The target is an actinomycete protein of the polyketide cyclase/dehydrase and lipid transport family, possibly a single domain of it.

Target sequence: MVSTLADALPAAEFTEFHDIVIDAPAADVWAALSATTWADLWLTRPLVILRGLRPAKPDTTRGLLEGGPVVPLYREPGRYIAGGRIARPWKPRPELGPAVATLDDLAAPVTGSWLKYGMDFRLHDLPGGRTRLSTFTLCQPTDEAARRAFGRYWRLIRPFSGLIRRDILHAVARRVQMSLGPGSHPVR

The site spans strands carrying T15, F17, D19, R122, H124, R132, F136 and L138, along with helical A6 and D7 and the loop around P10. The binder is a nanobody, numbered sequentially along its chain.

Starting nanobody: QVQLQESGGGTVQPGGSLKLSCSAAPERSSGILIMGWFRQAPGQEREFVAGIKKVGGKTYYADSVKGRFTISRDNAMNAVYLQMNSVKAEDTAVYYCAAFDTESDDFDEDNFDYWGQGTQVTVSS

All structures and binding outcomes here are predictions, with no affinity measurements behind them. Substitutions are always in the binder, and the partners they touch belong to the target.

## Mutant 1: T102F/E103Y

In CDR3, T102 rests on target F17 and hydrogen-bonds to R132, while E103 lies against F17 and F136. In this model, the pair appears to leave the binder far worse at binding than the start. Both rings reach F17, with F102 also against D19 and Y103 against F136. But the hydrogen bond goes, as does binder D101's salt bridge to R132, probably a poor trade at this charged patch.

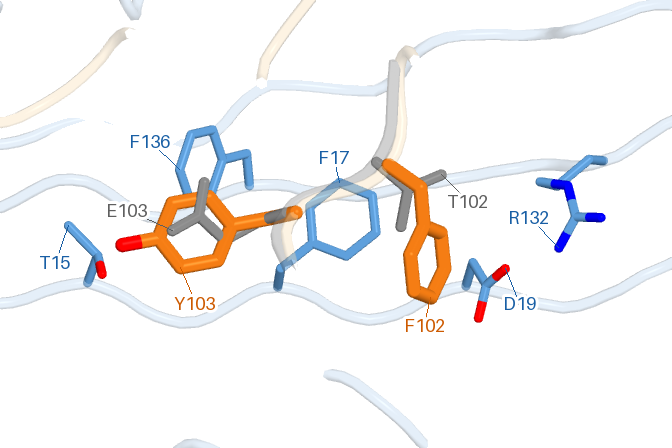
T102F/E103Y near target F17, D19, R132 and F136, with old side chains gray, new ones orange and target residues blue. Here and below, any dashes link polar atoms that lie close in one sampled model; a bond that most other predictions lack is treated as absent in the text.

## Mutant 2: S29N/E103T

S29 in CDR1 grazes target S3 and R122, and E103 lies on the two phenylalanines. The mutant's predicted association is disfavored relative to the start. N29 gains hydrogen bonds to E76 and R122, and T103 keeps both aromatic partners. The contacts do not explain the decline, though threonine may cover the rings less well.

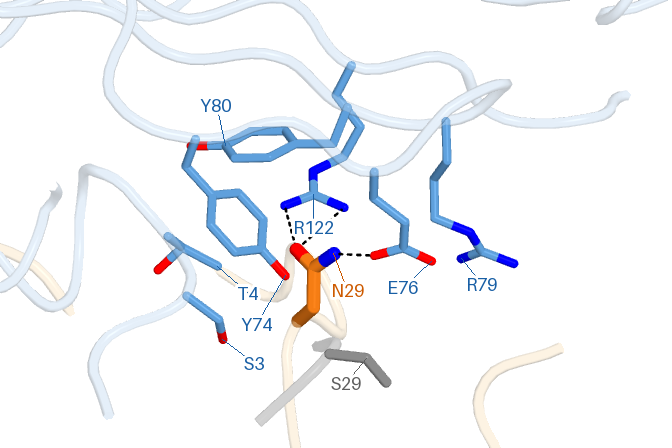
S29N with target S3, T4, E76 and R122.

## Mutant 3: S30P/K54S

S30 in CDR1 brushes target T4 and R122, while K54 in CDR2 leans on A6 and forms a salt bridge with D7. On predicted binding, the advantage goes heavily to the starting design. P30 makes a backbone hydrogen bond to R122, but S54 only skims A6 and P10. The missing salt bridge is a likely cost, though proline may also strain CDR1.

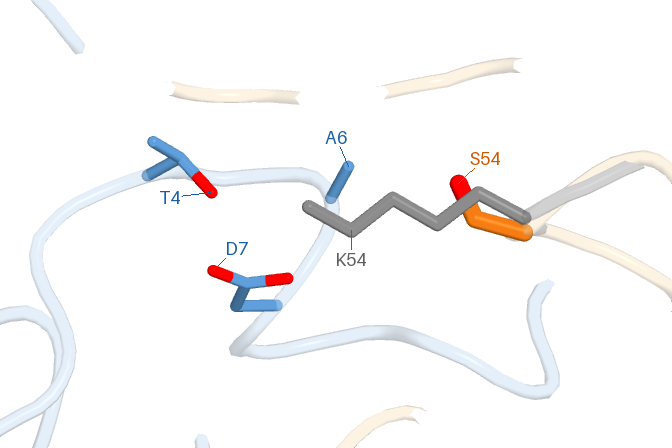
K54S with target T4, A6 and D7.

## Mutant 4: R28L/G31L/F100P

R28 and G31 in CDR1 and F100 in CDR3 make only glancing contact, with target M1, R122 and R132 respectively. The modelled binder comes out far worse than the start. It has no reliable placement on the target, so there are no contacts to read. Removing a glycine and adding a proline may distort the loops.

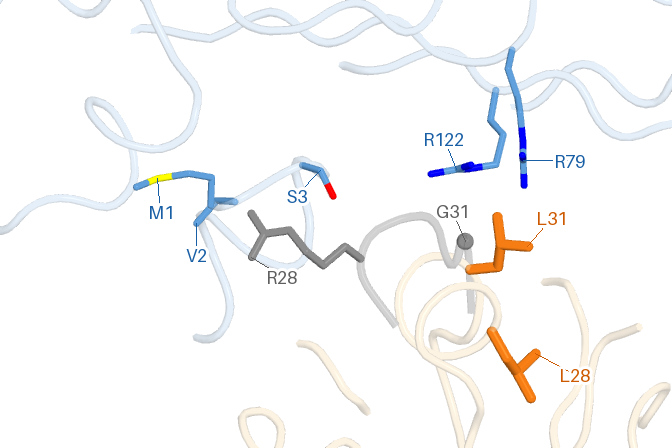
R28L/G31L with target M1, S3 and R122.

## Mutant 5: T102R/E103W

T102 touches target F17 and R132, and E103 touches F17 and F136. Association is predicted to be favored over the start, and this becomes the best design so far. R102 lies along F17 and forms a salt bridge with D19, despite sitting near the like-charged R132. W103 covers both phenylalanines and hydrogen-bonds to T15, and binder S30 gains a hydrogen bond to R122. Each new side chain combines packing with a polar contact, which plausibly explains their joint gain.

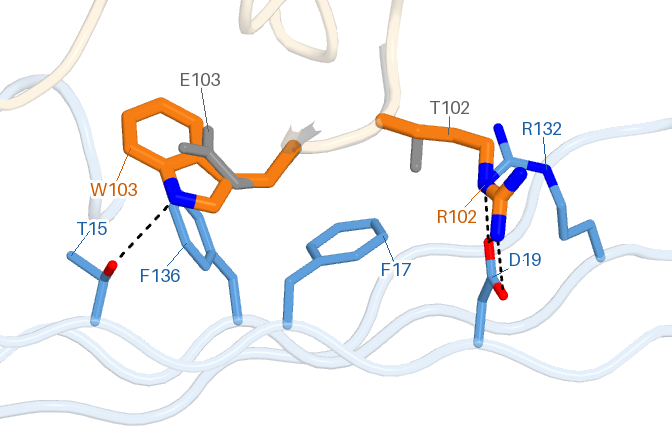
T102R/E103W with target T15, F17, D19, R132 and F136.

## Mutant 6: R102K/W103L

R102 pairs with target D19, and W103 spans T15, F17 and F136. The best design so far holds a large advantage in predicted binding. K102 keeps the salt bridge but no longer lies against R132. L103 reaches both phenylalanines, yet cannot hydrogen-bond to T15 and offers less surface, a likely part of the loss.

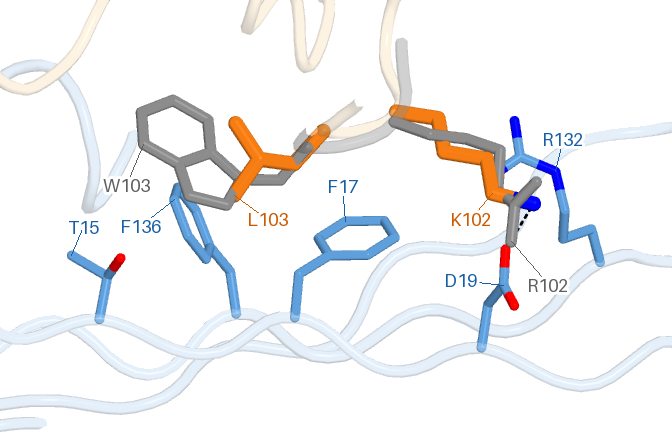
R102K/W103L with target T15, F17, D19 and F136.

## Mutant 7: G31K/G56E

G31 grazes target R122, and G56 in CDR2 makes a backbone hydrogen bond with P10. In this model, the substitutions leave the binder much worse at binding. The backbone bond survives, but E56 presses against target E13, K31 meets R122, and binder S30 loses a hydrogen bond to R122. Like charges at either position could be responsible.

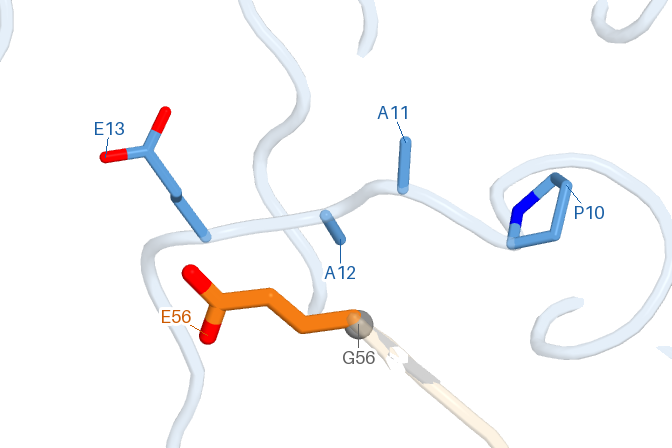
G56E with target P10, A11 and E13.

## Mutant 8: S30T/L33V/D101L

S30 hydrogen-bonds to target R122, and L33 in CDR1 touches F17 and F136. D101 has a hydrogen bond to H124 and a salt bridge to R132. Predicted association is strongly disfavored relative to the best design so far. T30 loses its hydrogen bonds, V33 falls short of F17, and L101 merely rests on H124. The stripped polar contacts probably matter, but the blame cannot be divided.

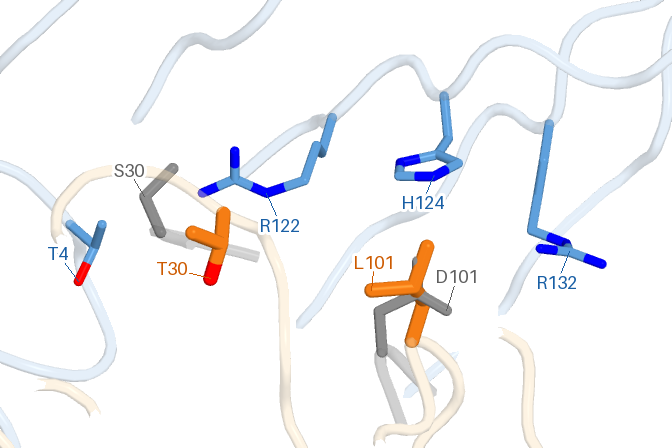
S30T/D101L with target R122, H124 and R132.

## Mutant 9: S30R/R102K

S30 bonds to target R122, and R102 pairs with D19. Predicted binding is roughly a tie, so the best design so far stays. R30 keeps the backbone bond to R122 and adds a salt bridge with E76, while K102 reproduces the arginine's contacts. Lysine therefore looks acceptable, pointing to W103L in mutant 6, unless R30 is offsetting a cost here.

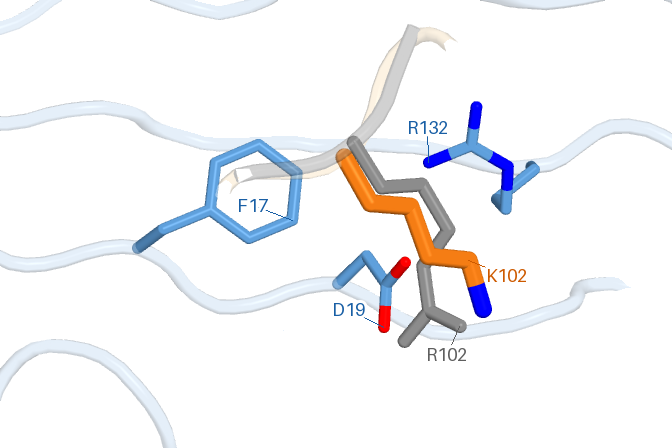
R102K with target F17, D19 and R132.

## Mutant 10: V55L/D101I/R102L

V55 in CDR2 nestles among target A6, A12 and L138, while D101 and R102 pair with R132 and D19. The modelled binder is far worse at binding. No dependable complex emerges. Removing both charges is a plausible cause, and leucine may also crowd the space that valine fills.

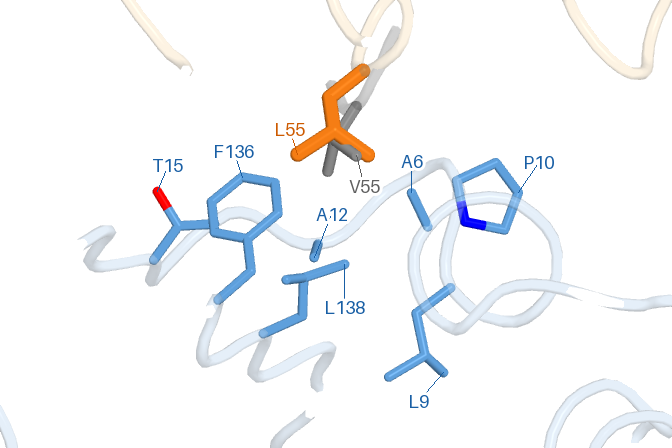
V55L with target A6, A12, F136 and L138.

## Mutant 11: G56V/Y114W

G56 bonds to target P10 through its backbone, and Y114 in CDR3 has no persistent partner. Predicted association is favored over the best design so far, which this mutant replaces. V56 keeps the backbone bond and adds contact with A11, and W114 reaches H124. Binder V55 now touches P10 and D113 touches H124, although L33 leaves F17. Extra packing at both edges of the site probably accounts for the gain.

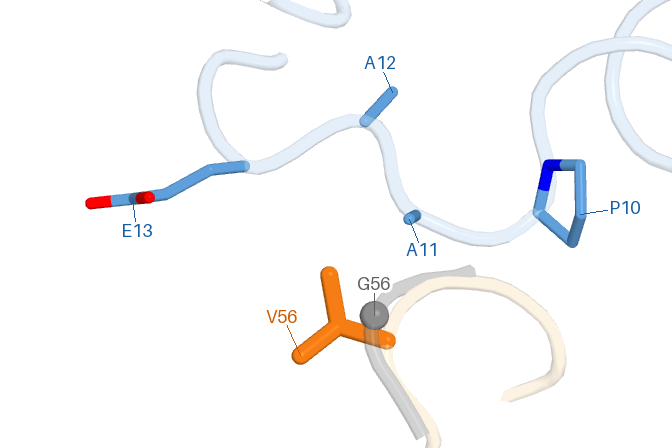
G56V with target P10, A11 and A12.

## Mutant 12: L33M/R102Y

L33 touches target F136, and R102 contacts F17, R132 and D19. Predicted binding favors the best design so far by a wide margin. M33 adds A6 and Y102 adds H124, but the salt bridge to D19 becomes a hydrogen bond. The binder shifts, pulling CDR2 off P10 and A11, which seems to outweigh the additions.

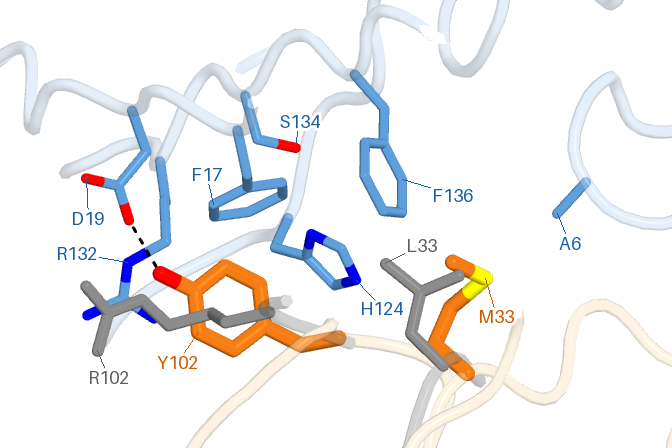
L33M/R102Y with target A6, F17, D19, H124 and F136.

## Mutant 13: V56G/S104I/N111D

V56 contacts target P10 and A11, whereas S104 and N111 in CDR3 have no lasting partners. In this model, the binder appears worse at binding. I104 and D111 also stay clear of the target. Binder L33 regains F17, but the A11 contact goes, V55 leaves P10 and D113 leaves H124. That suggests V56 is useful, without isolating it.

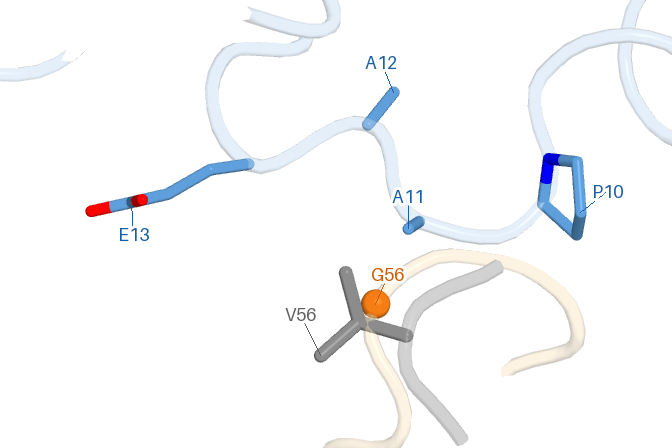
V56G with target P10 and A11.

## Mutant 14: S29A/F100T/S104I

S29 in CDR1 and F100 and S104 in CDR3 all lack stable contact with the target. The mutant's predicted association is favored, making it the best design so far. A29 and I104 remain unengaged, T100 brushes R132, and binder D101 gains contact with R122. So little change hardly explains the result, and the effect may lie in loop conformation.

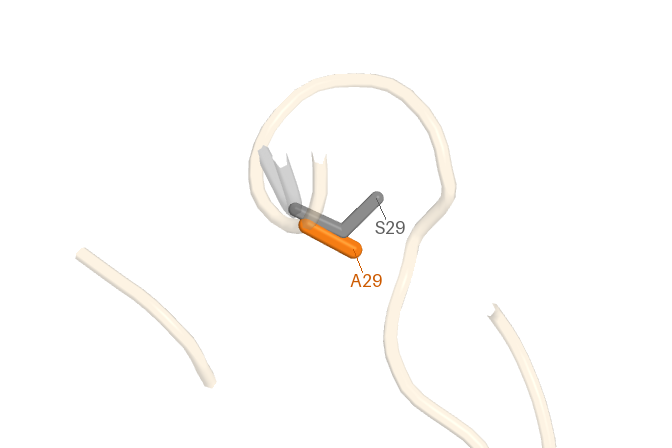
S29A, with no target residue close enough to draw.

## Mutant 15: D101V/W114Y

D101 engages target R122, H124 and R132, and W114 rests on H124. The predicted advantage goes to the best design so far. V101 keeps only nonpolar contact with H124, and Y114 disengages. Binder L33 recovers F17, but D113 loses both H124 and its salt bridge to R132. These contacts around H124 appear to support one another.

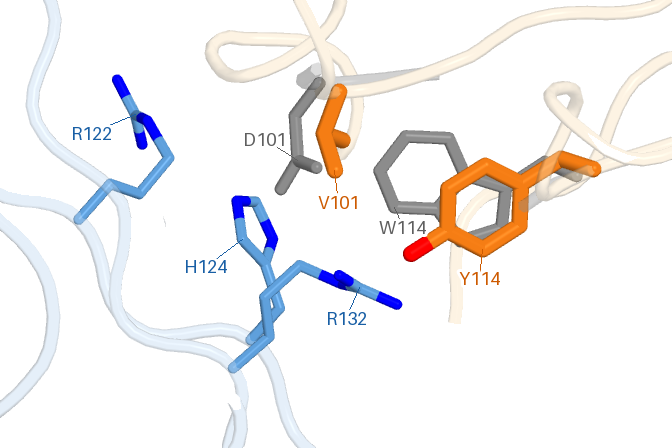
D101V/W114Y with target R122, H124 and R132.

## Mutant 16: G31K/R102W/W114L

G31 skims target R122, R102 pairs with D19, and W114 touches H124. The modelled binder is far worse at binding. K31 gains a salt bridge with E76 but sits close to R79 and R122. W102 offers D19 only a hydrogen bond, and L114 misses H124. Binder W103 also loses its bond to T15, and D113 its bridge to R132, so the damage is probably spread across CDR3.

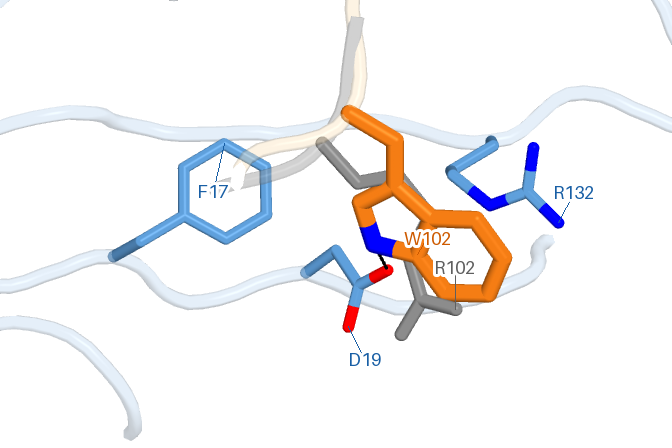
R102W with target F17, D19 and R132.

## The final design

The best design overall is mutant 14, carrying S29A/G56V/F100T/T102R/E103W/S104I/Y114W. It is predicted to bind far better than the start, with a confidently modelled interface.

Final nanobody: QVQLQESGGGTVQPGGSLKLSCSAAPERASGILIMGWFRQAPGQEREFVAGIKKVVGKTYYADSVKGRFTISRDNAMNAVYLQMNSVKAEDTAVYYCAATDRWIDDFDEDNFDWWGQGTQVTVSS

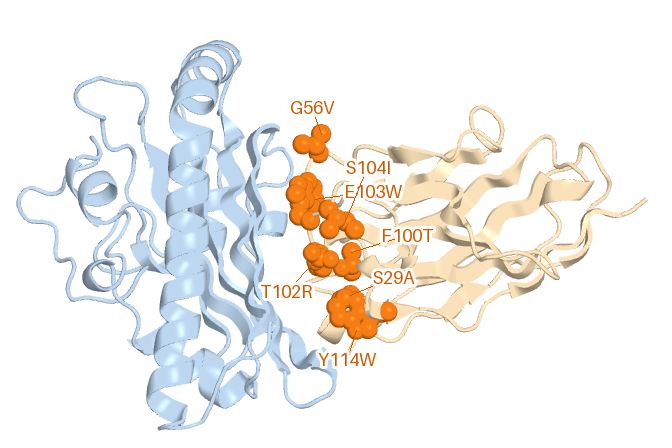
The final complex, with the target pale blue, the binder pale orange and side chains that differ from the start as orange spheres.

## What this target wants

The predictions favor a CDR3 that covers the target's aromatic patch and complements the charges beside it. That means tryptophan at binder 103 for target F17, F136 and T15, and arginine, or perhaps lysine, at 102 for D19. Aspartates at 101 and 113 answer target R132, and tryptophan at 114 covers H124, while L33 in CDR1 adds contact with F136.

In CDR2, they favor lysine at 54 for target D7 and compact hydrophobic side chains at 55 and 56, with the backbone bond to P10 intact.

They disfavor mutants with aromatic or aliphatic residues at binder 102, hydrophobic replacements for D101, an acid at 56 beside target E13, or large side chains at 31. Every substitution came in combination, so these preferences are inferences, firmest where the pattern recurs, as at 101 and 102.